A tryptophan sits on one of the helices that form this binding site, with small hydrophobic residues and charged side chains nearby. It belongs to our target, a nucleotidyltransferase substrate-binding family protein from Megasphaera, and the sequence shown may be just one domain of that protein.

Target: MGMSFEAFNASLTVLAQGADEDLNNLYIRNGIIRLFCKQFDAACDLFRSMLRQDGDALTVMGTAKEVIMAAYDSYSFVEEDVWLAMLEDRAGRNRQEPDSAVVWRIFSVYVPALQLLAVEATKKMYD

Starting binder, a nanobody: EVQLVESGGGLVQAGGSLRLSCVASGIILSRIPVAWYRQPPGNERDWVATIFREKTHYADSVKGRFTVSRDNAKNTLYLQMNSLEPEDTATYYCWDQSSKIWGQGTLVTVSS

Co-folded model of the target and the binder:
Amino acid sequence: MGMSFEAFNASLTVLAQGADEDLNNLYIRNGIIRLFCKQFDAACDLFRSMLRQDGDALTVMGTAKEVIMAAYDSYSFVEEDVWLAMLEDRAGRNRQEPDSAVVWRIFSVYVPALQLLAVEATKKMYD
Amino acid sequence: EVQLVESGGGLVQAGGSLRLSCVASGIILSRIPVAWYRQPPGNERDWVATIFREKTHYADSVKGRFTVSRDNAKNTLYLQMNSLEPEDTATYYCWDQSSKIWGQGTLVTVSS
């Protein structure tokens, strides 16, 4: 959990600071989406570490969706609908919404959920 | 199978109001990001509004005039359009993040 947790926290701090930037700027929006994609991947790796620590060795090799579902089953703070929406925005396939709609979800819904994961993972470190 | 069916479009004079509906089957609208788009005649499809987790977000051109809402019991998305302008003339579509399908659309014509 240490390396995954440190990576997760470092990238989350950078992503969260993006809310203070000019979100009408095309380059800022693209950068935020890229940072979110990295943050989501770090979150999945953190979930893998947490699940492995709890004895779920099979999910460690799973897809992001499988990891999210296992985390939802194992951790009450995980809201399934939010994490599945993150997965869809991470994938980016056939995205028909403007980047501003995705950036809005990132700061209004996803960053709060990622920050909650940081809090809950911190608690797990002291077990 | 997933279906999205828009309705409520029509002809209205500038300054008037309409309420659009999008009835969904095969998905649960309350669990996913859902949005309204519009396609003006001869133009590309533009985003109008999104609702997710009881939070709403609007394109600048419609803020204060349009309100998106959802009836979870009927699995129906609504768009309340007030103070309509001729520039709001378009075919309006609902869209959802998970299925990424479009409905057939409902035409709104705003006359001056």

Residues are numbered sequentially along each chain, without an antibody numbering scheme. That tryptophan is the target's Trp104, and the binder starts with Lys55 and His57 against it. Every structure and binding outcome here is a computer prediction, with nothing measured at the bench. Each candidate mutates the current lead, the best design so far, and is compared with it.

## Candidate 1: R53K

Q: What does R53K do in the binder's CDR2?

A: It is predicted to be beneficial. Like the arginine, Lys53 forms a salt bridge with the target's Glu79 and rests against Val82. The contacts are the same, so they don't explain the gain. R53K is carried forward in the current lead.

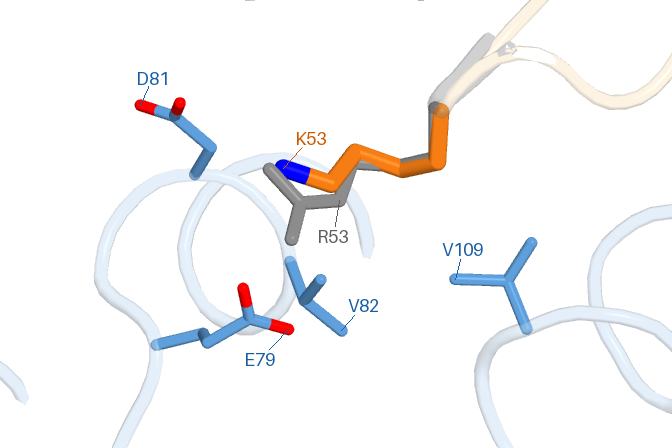
R53K near the target's Glu79 and Val82, with the old side chain in gray, the new one in orange and target residues in blue. Dashes in these pictures mark polar contacts in a single prediction; the description keeps to bonds found in a majority of the models.

## Candidate 2: F52L

Q: Next door in CDR2, how does F52L fare?

A: The calculation strongly disfavors it. Phe52 lies against the target's Ala85 and Val109, whereas the leucine variant cannot be placed reliably on the target. Leucine is also hydrophobic, so the ring's size or flat shape may be what matters.

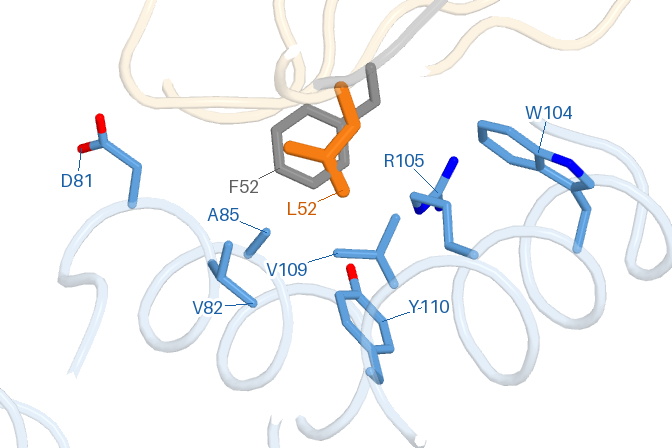
F52L with the target's Val82, Ala85 and Val109.

## Candidate 3: P33I

Q: What happens with P33I in CDR1?

A: This mutation is favored by the calculation. Pro33 touches the target's Ala85 and Arg105. Ile33 gives up Ala85, keeps Arg105 and reaches Val109 and Tyr110, plausibly filling a hydrophobic patch that proline cannot.

The binder also settles into a new position. Its Ile32 replaces Arg31 against the target's Asp81, and its framework Tyr37 trades a hydrogen bond to the target's Gln96 backbone for one to Arg95. P33I joins R53K in the current lead.

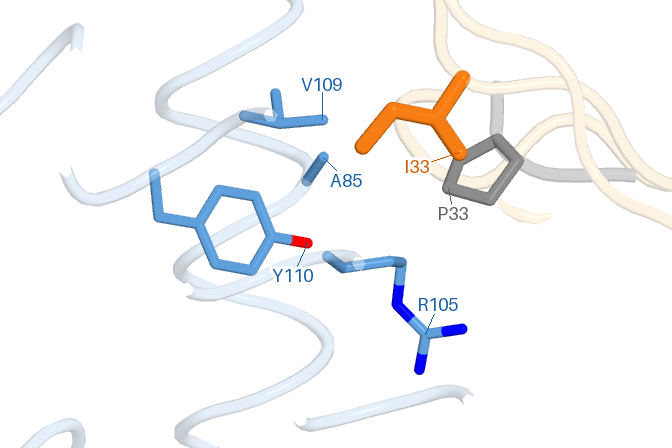
P33I among the target's Ala85, Arg105, Val109 and Tyr110.

## Candidate 4: Q97W

Q: How does CDR3 respond to Q97W?

A: The mutation is predicted to be strongly deleterious. In the current lead, the binder's Gln97 hydrogen-bonds to the target's Asp89, Arg95, Tyr110 and Ala85 backbone. Tryptophan leans on Ala85 and Arg105 but makes none of those bonds, and the binder's Ile33 loses Arg105 and Tyr110. The likely cost is bulk that leaves polar partners unanswered.

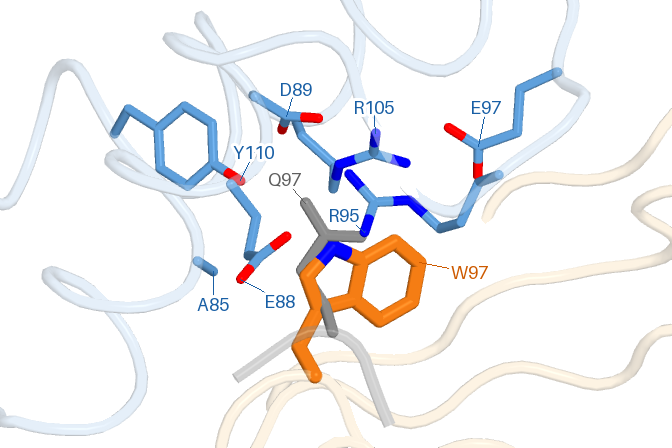
Q97W with the target's Ala85, Asp89, Arg95, Arg105 and Tyr110.

## Candidate 5: S98G

Q: What comes of removing a CDR3 side chain with S98G?

A: It is heavily disfavored. Ser98 sits against the target's Asp81, while glycine only grazes Leu84, Ala85 and Glu88. The binder's Tyr37 and Glu44 also lose their hydrogen bonds to the target's Arg95 and Gln96, respectively. Glycine's flexibility may loosen the loop.

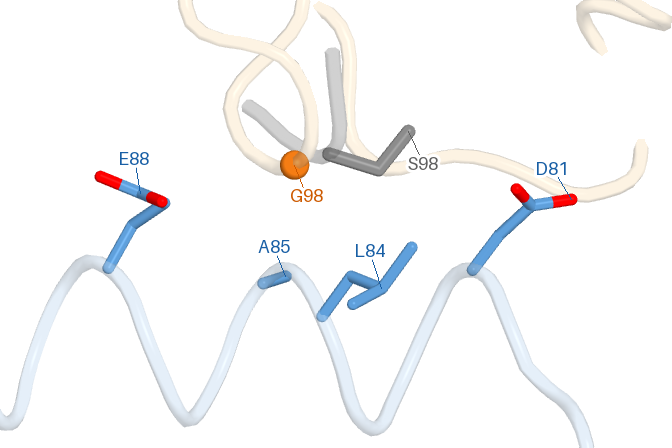
S98G beside the target's Asp81, Leu84, Ala85 and Glu88.

## Candidate 6: I33V

Q: What is the effect of I33V, which shortens this CDR1 side chain by one carbon?

A: The calculation disfavors it. Val33 keeps the target's Arg105 but loses Val109 and Tyr110. The binder slides back toward its earlier arrangement, with its Tyr37 bonded to the target's Gln96 and Glu97 backbone. Isoleucine's extra reach seems to count.

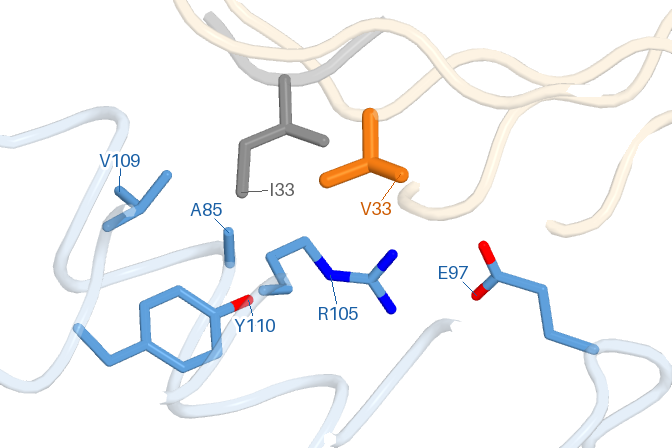
I33V with the target's Arg105, Val109 and Tyr110.

## Candidate 7: S98R

Q: How does S98R do, with a positive charge added to CDR3?

A: It is predicted to be deleterious. Arg98 swaps serine's contact with the target's Asp81 for a salt bridge to Glu88, and the binder's Arg31 pairs with the target's Glu80 and Asp81. However, the binder's Ile33 comes away from Val109 and Tyr110. The new charge pairs apparently do not repay the lost packing.

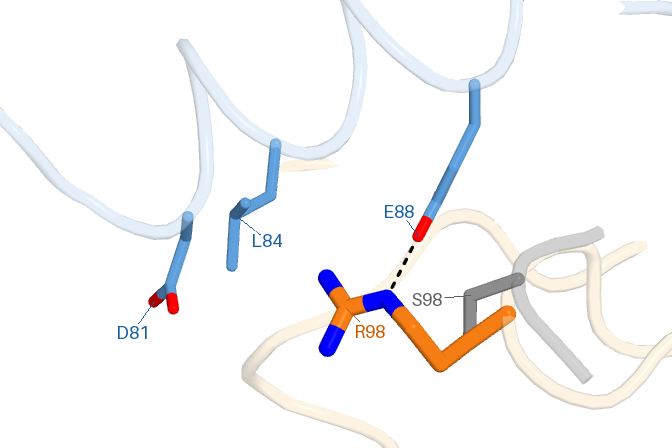
S98R near the target's Asp81 and Glu88, with the old binder overlaid on the new pose.

## Candidate 8: I33F

Q: What about an aromatic ring in CDR1, through I33F?

A: The prediction is strongly deleterious. Phe33 retains the target's Arg105, Val109 and Tyr110 and adds Ala85 and Trp104. Yet the binder moves, parting its Ile32 from the target's Asp81 and its Tyr37 from Arg95. The ring may be too large to fit without displacing other parts of the interface.

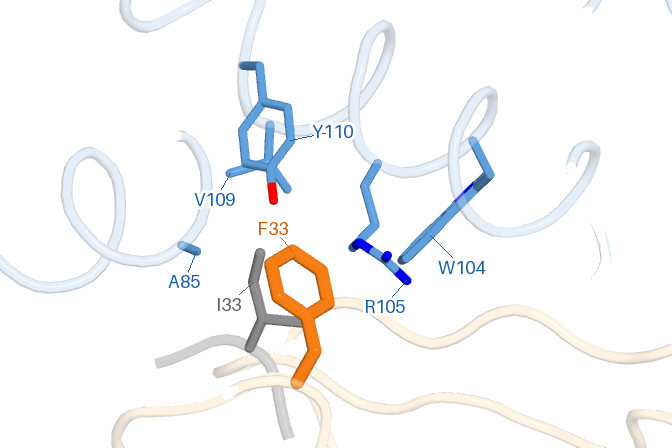
I33F among the target's Ala85, Trp104, Arg105, Val109 and Tyr110.

## Candidate 9: K53D

Q: What follows when K53D reverses a charge in CDR2?

A: The calculation comes down heavily against it. Lysine's salt bridge to the target's Glu79 disappears, and Asp53 finds no lasting partner. A short acidic side chain would be expected to repel that glutamate. Farther away, the binder's Tyr37 lets go of the target's Arg95.

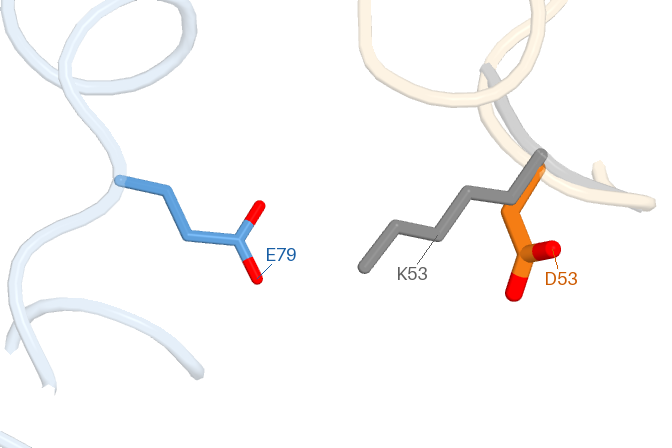
K53D and the target's Glu79.

## Candidate 10: F52L

Q: How does F52L fare now that the binder carries Ile33?

A: Again it is predicted to be strongly deleterious. In the current lead, Phe52 lies against the target's Val82 and Val109, and with leucine the model finds no convincing arrangement of the complex. The preference for the ring holds in both backgrounds.

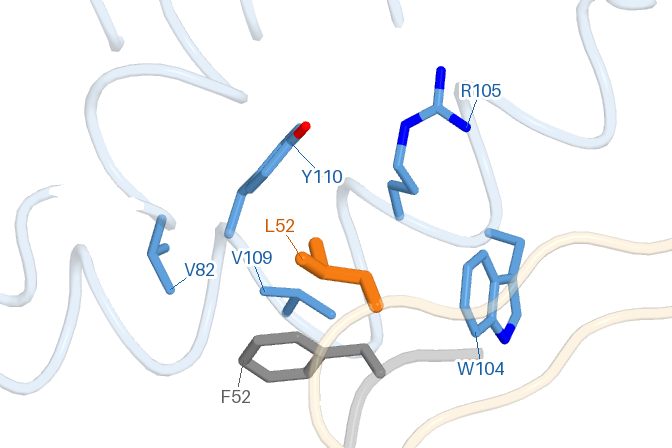
F52L with the target's Val82, Val109 and Tyr110.

## Candidate 11: K53R

Q: What does K53R, restoring the original CDR2 residue, do at this point?

A: It is predicted to be neutral. Arginine keeps the salt bridge to the target's Glu79, though the binder's Lys55 loses its packing against Ser108. Lysine's earlier edge seems to depend on context, with positive charge the consistent preference. The current lead keeps Lys53.

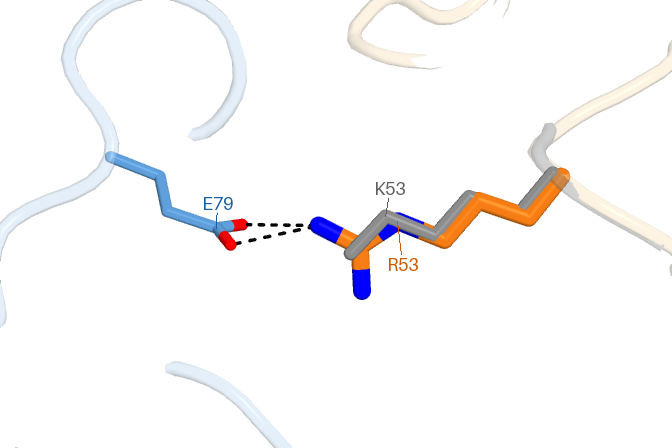
K53R and the target's Glu79.

## Candidate 12: S98H

Q: How does the binder take S98H in CDR3?

A: It is strongly disfavored. Serine touches the target's Asp81, but the histidine variant has no dependable docked position, so there are no new contacts to inspect. Alongside glycine and arginine, this suggests that the spot suits a small side chain better than a large one or none.

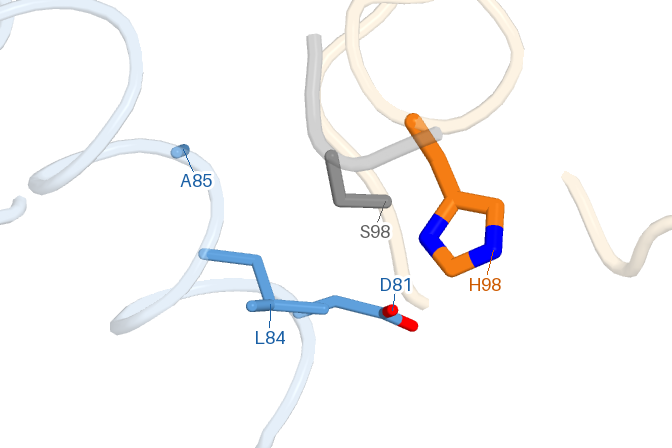
S98H near the target's Asp81, Leu84 and Ala85.

## Candidate 13: K100L

Q: What is the result of K100L, farther along CDR3?

A: The mutation is predicted to be deleterious. Lysine and leucine both lie against the target's Glu88, but the binder's Gln97 loses its own contact with that residue. Although Lys100 forms no salt bridge in the current lead, its charge probably suits an acidic neighbor better than leucine does.

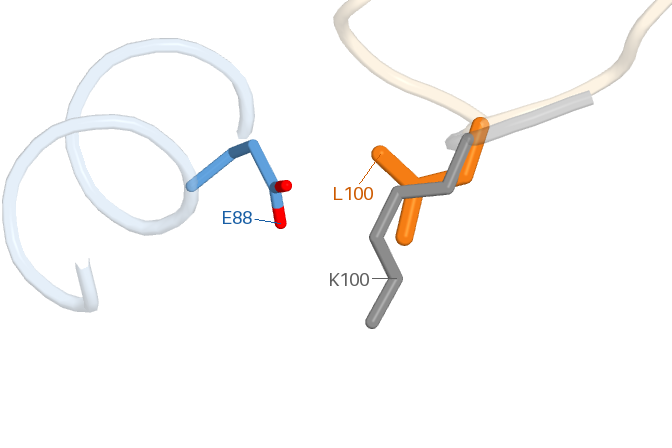
K100L beside the target's Glu88.

## Candidate 14: H57F

Q: What happens when H57F exchanges one ring for another in CDR2?

A: The calculation disfavors it by a wide margin. His57 nestles against the target's Ala101 and Trp104, while Phe57 ends up at Ser108 and Val109. The whole binder repositions, and its Ile33 loses Val109 and Tyr110. Histidine's compact, polar ring may help hold the alignment.

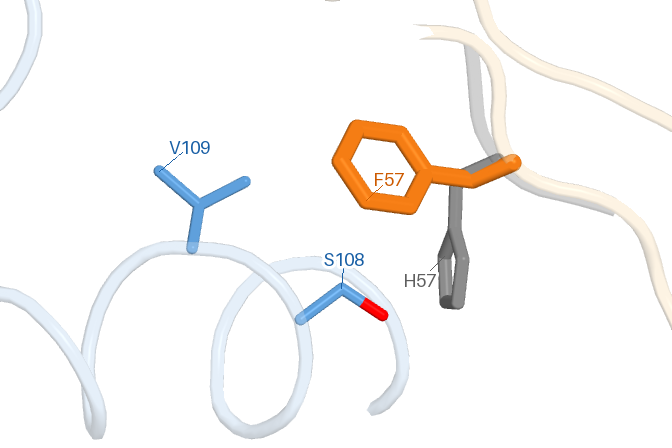
H57F with the target's Ser108 and Val109, the old binder superimposed on the new pose.

## Candidate 15: R31S

Q: How does R31S play out in CDR1?

A: It is predicted to be highly deleterious. Arginine and serine each merely brush the target's Asp81, so the local contacts do not account for this. The binder does move, taking its Ile32 off Asp81 and its Ile33 off Val109 and Tyr110.

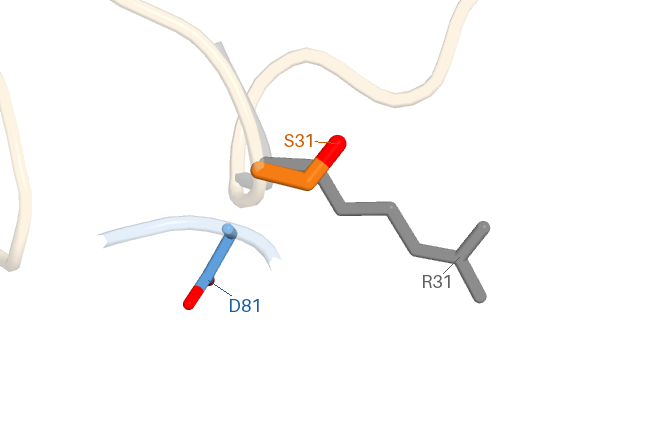
R31S near the target's Asp81, with the old binder overlaid on the new pose.

## Candidate 16: F52I

Q: And F52I, which puts a side chain branched near the backbone into CDR2?

A: This is strongly disfavored. Phenylalanine covers the target's Val82 and Val109, and the isoleucine variant, like the leucine ones, cannot be docked with confidence. Neither aliphatic shape appears to stand in for the ring.

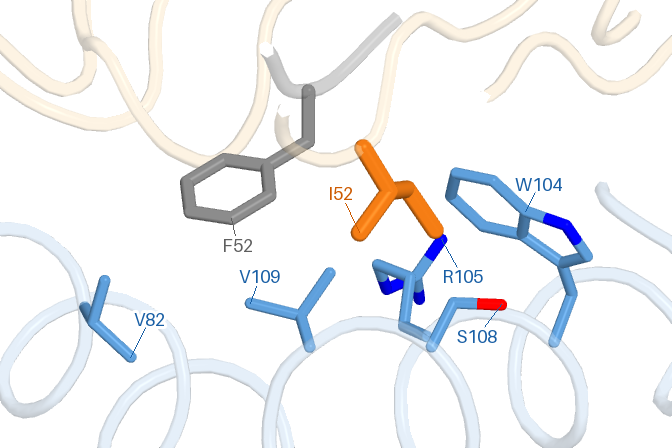
F52I near the target's Val82 and Val109, with the variant overlaid on the earlier design's pose.

## Candidate 17: H57I

Q: What does H57I do to CDR2's contact with the target's Trp104?

A: The mutation is predicted to be strongly deleterious. Ile57 touches the target's Ala101 and Trp104 just as histidine does, but the binder sits differently and its Ile33 again loses Val109 and Tyr110. As with phenylalanine, a purely hydrophobic replacement seems unable to preserve the alignment.

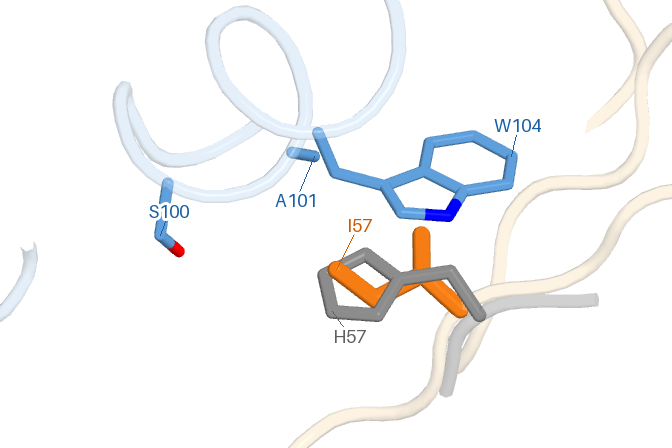
H57I with the target's Ser100, Ala101 and Trp104.

## Candidate 18: Q97Y

Q: How does Q97Y fare in CDR3?

A: The calculation rates it about neutral. Tyrosine gives up glutamine's hydrogen bonds but forms its own, to the target's Glu97 and Arg105, and lies along Arg95 and Arg105. Those bonds may explain why this ring is tolerated where tryptophan is not. The current lead keeps glutamine.

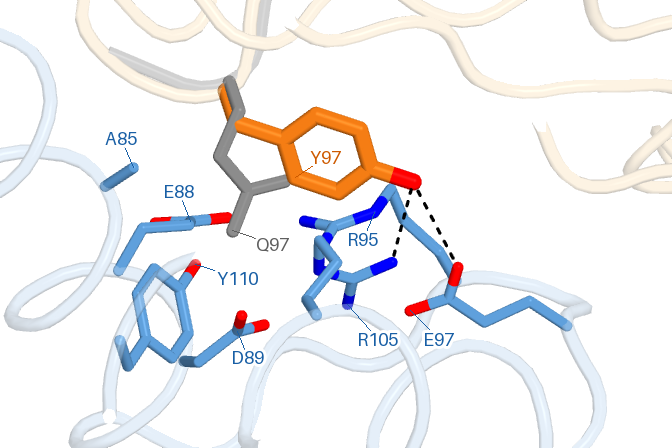
Q97Y among the target's Asp89, Arg95, Glu97, Arg105 and Tyr110.

## Candidate 19: R31I

Q: What is the outcome of R31I in CDR1?

A: It is heavily disfavored by the calculation. Ile31 makes firmer contact with the target's Asp81 than arginine does, but the binder reorients, its Ile33 losing Val109 and Tyr110 and its Tyr37 losing the bond to Arg95. Since serine also fares poorly, arginine may contribute through loop shape or longer-range attraction to this acidic region.

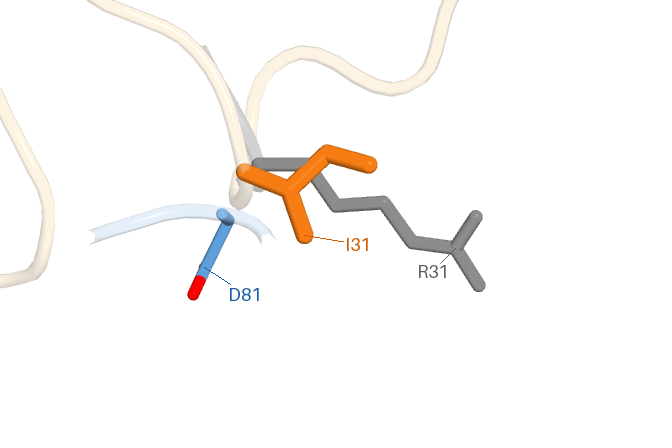
R31I near the target's Asp81, with the old binder superimposed on the new pose.

## What this target wants

The best design overall is candidate 3, carrying R53K and P33I. It is predicted to bind far better than the starting nanobody, and its interface is modelled with confidence.

Final design: EVQLVESGGGLVQAGGSLRLSCVASGIILSRIIVAWYRQPPGNERDWVATIFKEKTHYADSVKGRFTVSRDNAKNTLYLQMNSLEPEDTATYYCWDQSSKIWGQGTLVTVSS

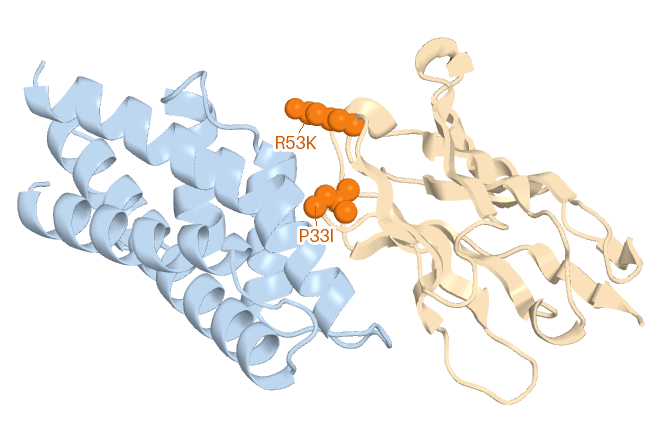
The whole final complex, with the target in pale blue, the binder in pale orange and the side chains that differ from the start as orange spheres.

The predictions favor a closely fitted hydrophobic center. Isoleucine at binder position 33 reaches the target's Arg105, Val109 and Tyr110, where proline and valine appear too short and phenylalanine too bulky. The binder's Phe52 covers the target's Val82 and Val109, and His57 is preferred against Ala101 and Trp104.

Around that center, they favor polar and positive side chains on the binder: lysine or arginine at 53 for the target's Glu79, lysine at 100 beside Glu88, and serine at 98 and arginine at 31 near Asp81. Binder position 97 does best with a residue that makes hydrogen bonds there, glutamine or tyrosine. The framework also takes part, with the binder's Tyr37, Glu44 and Trp47 meeting the target's loop from Arg95 to Pro98, though none of these is mutated here.

The calculations argue against an acid at binder position 53, aliphatic replacements at 52, hydrophobic ones at 57, tryptophan at 97, and glycine or bulk at 98. They also advise against trading the binder's Ile33 packing for a new contact elsewhere, since the candidates that pull it off the target's Tyr110 are all disfavored.